# Side-chain replacements in a minibinder against Rpo11

The surface covered by the binder ran from a patch of β-strands across the face of a long helix, with a largely hydrophobic centre and charged residues along its rim. It belonged to Rpo11, a subunit of DNA-directed RNA polymerase from Euryarchaeota.

Target sequence: MNITVLELGEDKVRISLAGQGHTFMNALKTEILTDPTVDVANYVIEFQFSDPVLTVTTHNKADPVKPVLDACRRLSGQCEELLSSLEQSAKK

Starting binder, a helical design of 71 residues: KLRKLLRRIKKIENRLLKLYKKDPGDDRIIALALMAMTLKDDLMDGKVSEKTAKKEVKDIEKDTDEIEANN

The two are predicted to dock like this:
């Protein structure tokens, strides 16, 4: 898996996320949009097997990378909680 | 085994976030942090084997060590 920062400015970041598809990119986009500093969050996959390219912009020159990092952490944290809950239920 | 690997990934995430706070404009740090976070998700979703994830973690750690050594 390879991730590349394509563009980084005061209020914009563009990131290529090799190996990811629509399922993850939609979840990430939705999670990013929960941050009130985010203006635009969207991704493009130009053709089959293209790397997704995520674009995030922010209001008032807020850090555009922080919402992306926070969203990724929240998604992985949700998965850990679900796994722990399923393990607890399986022991019943 | 899986829990140990997840804990290892969490540790490297924390190291990279610390580096990010020191140098928020470094593309390498941003990319490595996102790779660690997405690898954790992929591992929990079953999209990547534990063997492959362990190799990717080692690669991320190596690159992170190099960044820390050059600071």
């Amino acid at each position: 898996m390879n991730i590349t920062v394509l563009e980084l400015g005061e209020d914009k970041v563009r990131i290529s996320l090799a190996g990811q598809g629509h399922t993850f990119m939609n979840a990430l986009k939705t999670e990013i949009l929960t941050d009130p500093t985010v203006d635009v969050a969207n991704y493009v996959i130009e053709f089959q097997f293209s790397d997704p390219v995520l674009t995030v912009t922010t209001h008032n020159k807020a850090d555009p990378v922080k919402p992306v990092l926070d969203a990724c952490r929240r998604l992985s944290g949700q998965c850990e909680e679900l796994l722990s809950s399923l393990e607890q239920s399986a022991k019943k | 085994k899986l829990r140990k690997l997840l804990r290892r990934i969490k540790k490297i995430e924390n190291r990279l976030l610390k580096l990010y706070k020191k140098d928020p404009g470094d593309d390498r740090i941003i990319a490595l942090a996102l790779m660690a976070m997405t690898l954790k998700d992929d591992l929990m979703d079953g999209k990547v084997s534990e063997k492959t994830a362990k190799k990717e973690v080692k690669d991320i750690e190596k690159d992170t060590d190099e960044i820390e050594a050059n600071n």

All structures and binding changes described here were predicted computationally, not observed in experiments. Each mutant was made from, and compared with, the best design so far, called the incumbent.

## Y20E and K40G

Binder Tyr20, in helix 1, hydrogen-bonded to target Asp63 and lay against Val65 and Leu69. Binder Lys40, in helix 2, touched target Ser76 and formed a salt bridge with Glu80. These replacements, when placed in the starting design, shifted predicted binding very unfavorably. No reliable complex emerged. Losing the aromatic ring, the salt bridge or helix stability could each have contributed.

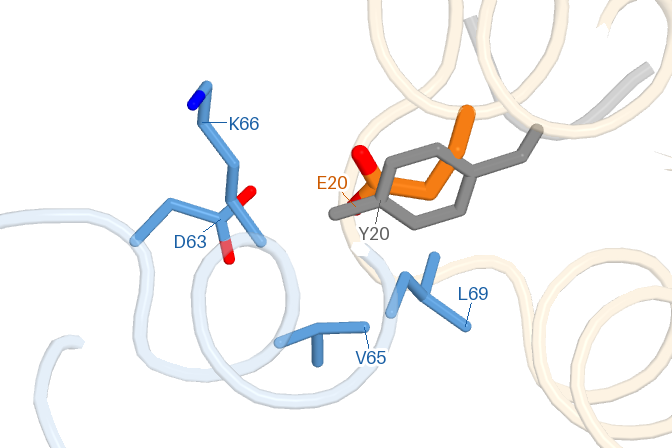
Y20E is shown with target Asp63, Val65, Lys66 and Leu69, with the old side chain gray, the new one orange and target residues blue. In every panel, a dashed line is a polar contact in that particular model; only those that persist from model to model count as bonds in the text.

## L17R and D42E

Binder Leu17, in helix 1, rested on target Leu69 and Arg73, while binder Asp42, in helix 2, hydrogen-bonded to target Gln20. When both replacements were applied, modelled binding went down sharply. The mutant could not be placed with confidence, so repulsion between the new arginine and target Arg73 remained only a possibility.

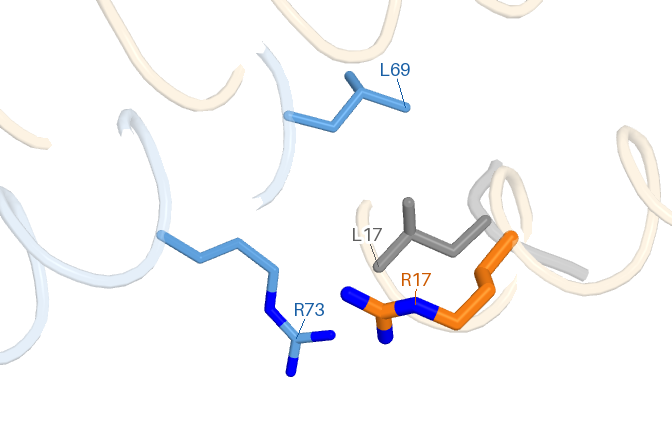
L17R is overlaid on the earlier design's pose, beside target Leu69 and Arg73.

## T38I

Binder Thr38, in helix 2, contacted target Met1 and Phe24. The T38I change was predicted to help binding, and this mutant became the incumbent. Isoleucine kept both contacts and reached target Gln20, while binder Ala31 gained contact with target Ile3. A larger side chain without a hydroxyl probably suited these mostly nonpolar surroundings.

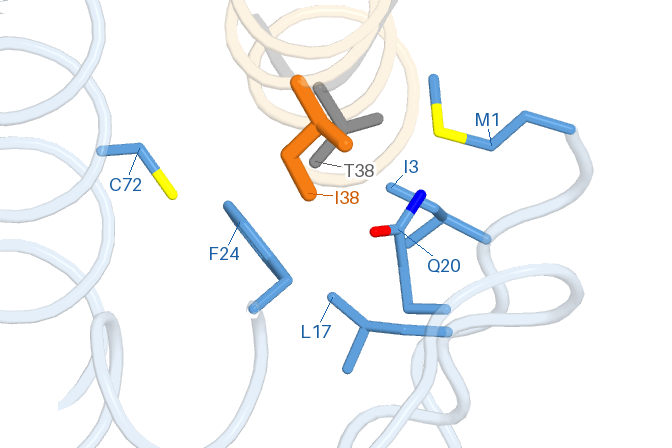
T38I is shown among target Met1, Ile3, Leu17, Gln20, Phe24 and Cys72.

## D27K and D41I

In helix 2, binder Asp27 touched target Val5, and binder Asp41 lay against target Ser76, hydrogen-bonding to its backbone. Placed in the incumbent, the pair shifted computed binding very favorably and was carried forward.

Binder Lys27 reached target Leu8 as well as Val5, and binder Ile41 nestled against target Phe24, Leu75 and Ser76. Elsewhere, some packing on target Cys72 and Arg73 was lost. Burying isoleucine instead of a carboxylate, which is costly to strip of water, plausibly helped, although neither replacement was tested alone.

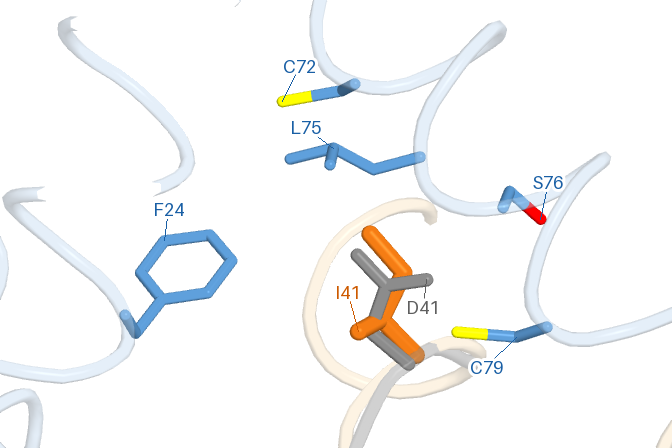
D41I is shown with target Phe24, Cys72, Leu75, Ser76 and Cys79.

## L17K

Binder Leu17 now only grazed target Leu69 and Arg73. With L17K applied, predicted binding went down. Lysine found no lasting partner, although binder Arg3 gained contact with target Leu83. A positive charge probably fitted poorly beside a leucine and an arginine.

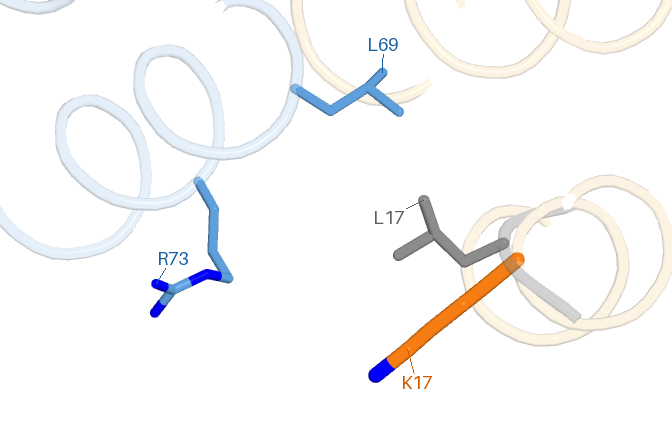
L17K is shown beside target Leu69 and Arg73.

## D42T and E56I

Binder Asp42 hydrogen-bonded to target Gln20, and binder Glu56, in helix 3, to the backbone of target Met1. The double change hurt modelled binding. Binder Thr42 scarcely reached target Gln20, while target Met1 gained packing from binder Ile56 and Leu39 but lost it from Ile38. The new packing apparently did not repay the lost hydrogen bonds.

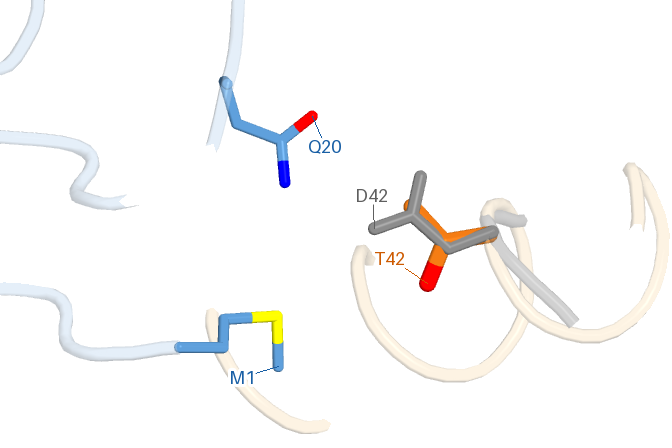
D42T is shown with target Met1 and Gln20.

## K1S and M37I

Binder Lys1, at the chain's tip, had no persistent target contact, whereas binder Met37, in helix 2, lay on target Leu69 and Cys72. Together the replacements shifted predicted binding favorably, giving a new incumbent.

Binder Ser1 remained unengaged, and Ile37 sat against target Cys72 and Arg73. Binder Glu13 formed a salt bridge with target Arg73, and binder Leu17 settled back onto target Leu69 and Arg73. The shorter, branched isoleucine may have let helix 1 fit more closely, though its effect was not isolated.

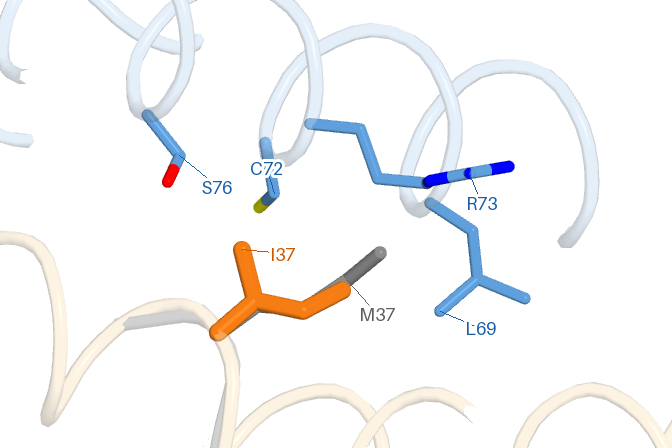
M37I is shown with target Leu69, Cys72, Arg73 and Ser76.

## K40L and K47F

Binder Lys40 paired with target Glu80, while binder Lys47, in a loop, made no regular target contact. When these replacements were applied, computed binding fell steeply. No dependable pose was obtained. Removing the salt bridge was one plausible cause, but the added phenylalanine could also have mattered.

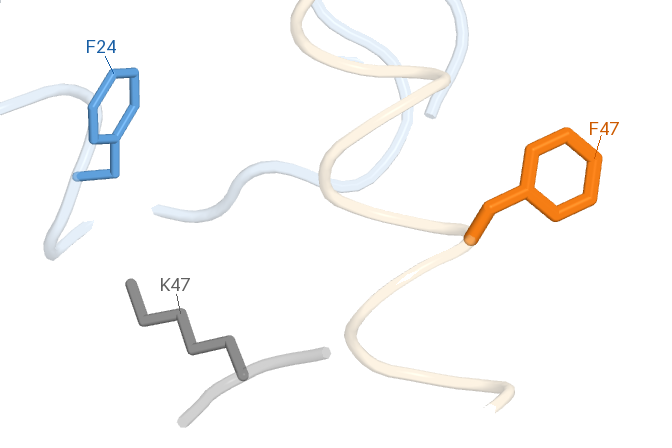
K47F is overlaid on the earlier design's pose, with target Phe24 drawn.

## D42H

Binder Asp42 still hydrogen-bonded to target Gln20. The D42H change was about neutral for predicted binding and was not kept. Histidine preserved the bond and added contact with target Phe24, suggesting that hydrogen bonding mattered more here than negative charge.

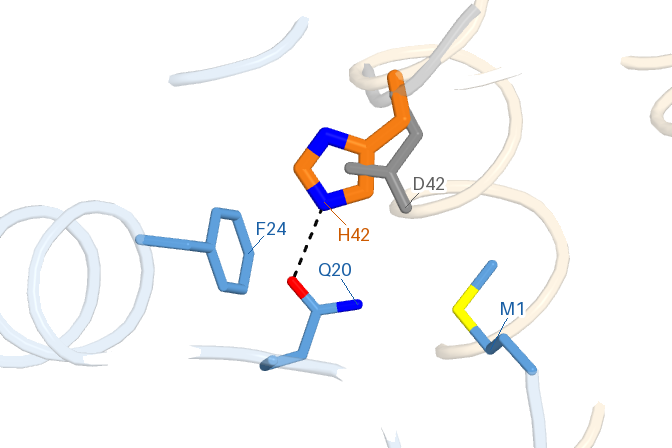
D42H is shown with target Met1, Gln20 and Phe24.

## E56Y

In this incumbent, binder Glu56 only brushed target Met1. Introducing E56Y left modelled binding roughly where it was, and the incumbent stood. Tyrosine lay against target Met1 and hydrogen-bonded to its backbone, but binder Ile30 lost contact with target Leu8, perhaps offsetting the gain.

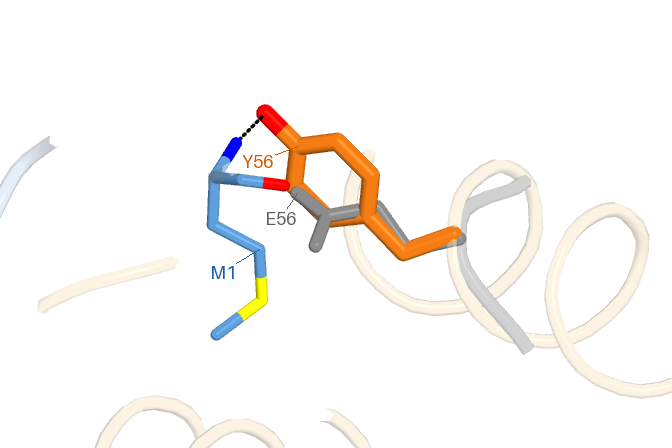
E56Y is shown beside target Met1.

## L6I

Binder Leu6, in helix 1, made glancing contact with target Leu83. With L6I applied, predicted binding stayed essentially flat, and leucine was retained. Isoleucine was equally peripheral, and a new salt bridge between binder Lys10 and target Glu80 brought no evident benefit.

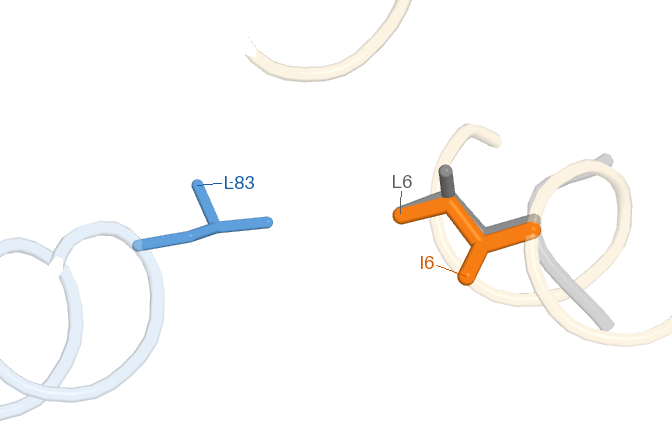
L6I is shown beside target Leu83.

## A31G and M44G

In helix 2, binder Ala31 touched target Ile3, and binder Met44 stretched across target Ser76, Cys79, Glu80 and Leu83. The paired change was computed to hurt binding. Binder Gly31 merely skimmed target Ile3 and Val5, as binder Gly44 did target Leu83, although binder Ile38 gained contact with target Ile3. Lost packing and a more flexible helix were both likely costs.

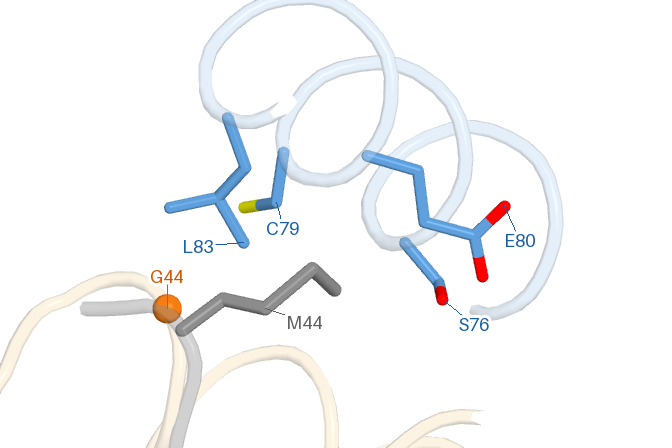
M44G is shown with target Ser76, Cys79, Glu80 and Leu83.

## L2V and D45P

Binder Leu2, early in helix 1, rested on target Leu83, and binder Asp45, late in helix 2, grazed target Cys79. Placed in the incumbent, the replacements left predicted binding about where it was and were not adopted. Neither new residue held a target contact. The old contacts seemed dispensable, and proline was probably tolerated because it lay near the helix end.

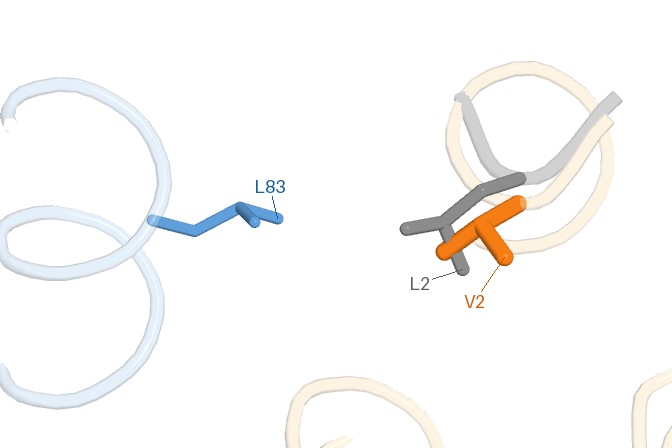
L2V is shown beside target Leu83.

## A31S

Binder Ala31 sat against Ile3 in a target strand. When A31S was applied, modelled binding stayed about level, so alanine remained. Serine hydrogen-bonded to the backbone of target Ile3, while binder Ile30 lost target Leu8. The new bond may only have repaid the cost of desolvating the hydroxyl.

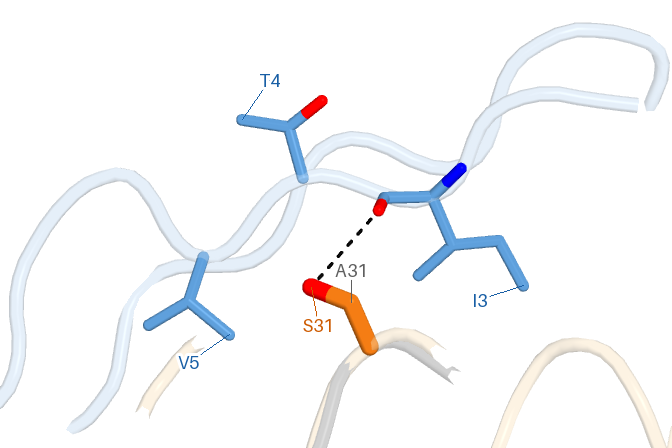
A31S is shown with target Ile3, Thr4 and Val5.

## K27R and I37T

Binder Lys27 lay along target Val5 and Leu8, and binder Ile37 against target Cys72 and Arg73. The combined change hurt predicted binding. Both new residues kept those contacts, and binder Arg27 added hydrogen bonds to the backbone of target Val5 and Leu6, but binder Leu34 lost target Val68. The contacts did not clearly explain the outcome; threonine may have been too polar for its site.

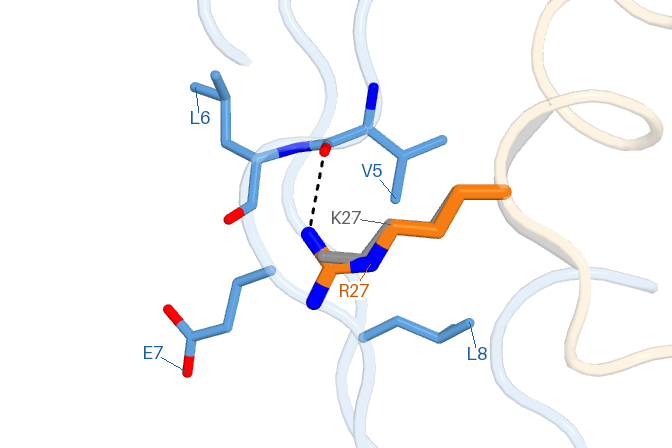
K27R is shown with target Val5, Leu6, Glu7 and Leu8.

## K10E and K40I

Binder Lys10, in helix 1, sat near the similarly charged target Arg73, and binder Lys40 paired with target Glu80. In the incumbent, these replacements shifted computed binding unfavorably.

Binder Glu10 pressed against target Ser76 and Glu80, bringing negative charges together, and binder Ile40 only brushed target Cys79. Binder Leu6 and Glu13 gained packing, but the salt bridges to target Glu80 and Arg73 disappeared, and binder Ile30 lost target Val5 and Leu8. Poorer charge matching was a likely cause.

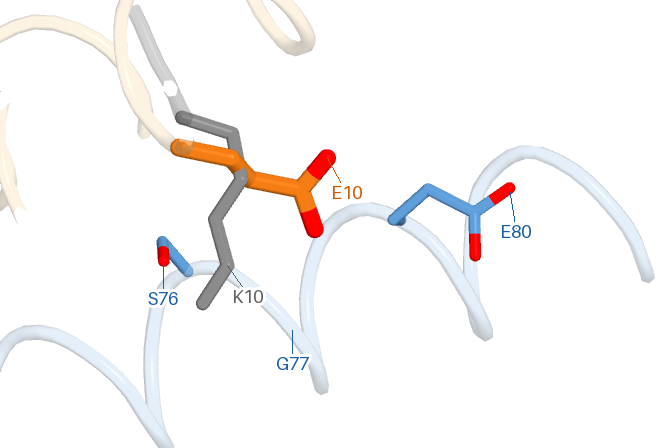
K10E is shown with target Ser76, Gly77 and Glu80, with the old binder overlaid on the new pose.

## The final design

The best design overall was the incumbent carrying K1S, D27K, M37I, T38I and D41I. Its modelled interface was confident, and it was predicted to bind far better than the start.

Final sequence: SLRKLLRRIKKIENRLLKLYKKDPGDKRIIALALMAIILKIDLMDGKVSEKTAKKEVKDIEKDTDEIEANN

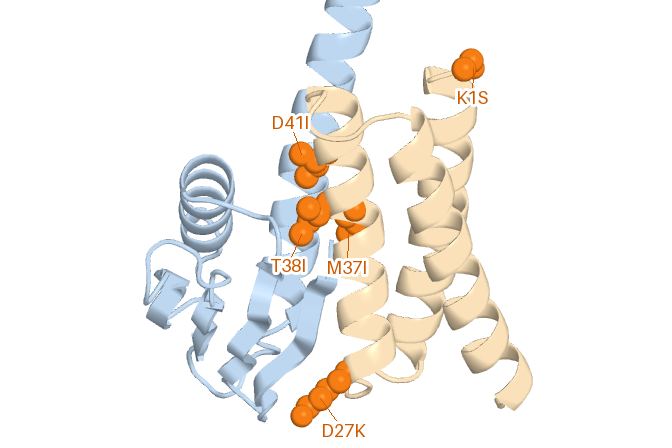
The whole final complex is shown with the target pale blue, the binder pale orange and side chains differing from the start as orange spheres.

## What the target wanted from a binder

The predictions favored a hydrophobic face on binder helix 2. Its Ile30 and Leu34 spanned the target's strands and long helix, while its Ile37, Ile38 and Ile41 covered the region around target Phe24, Cys72 and Leu75. Binder Met44 extended that face to target Leu83. Among the retained replacements, only T38I was assessed alone.

Around this core, the preferred binder kept Leu17 and Tyr20 against target Leu69, a lysine at position 27 along target Val5 and Leu8, and a hydrogen-bonding residue at 42 for target Gln20. Binder Arg3, Glu13 and Lys40 supplied opposite charges to target Glu87, Arg73 and Glu80, respectively.

The predictions disfavored positive charge at binder position 17. On the evidence of paired replacements only, they also argued against losing the binder's Tyr20 or Lys40, placing threonine at 37 or 42, or putting glycines in helix 2. Extra hydrogen bonds from binder positions 31 and 56 brought no clear predicted gain.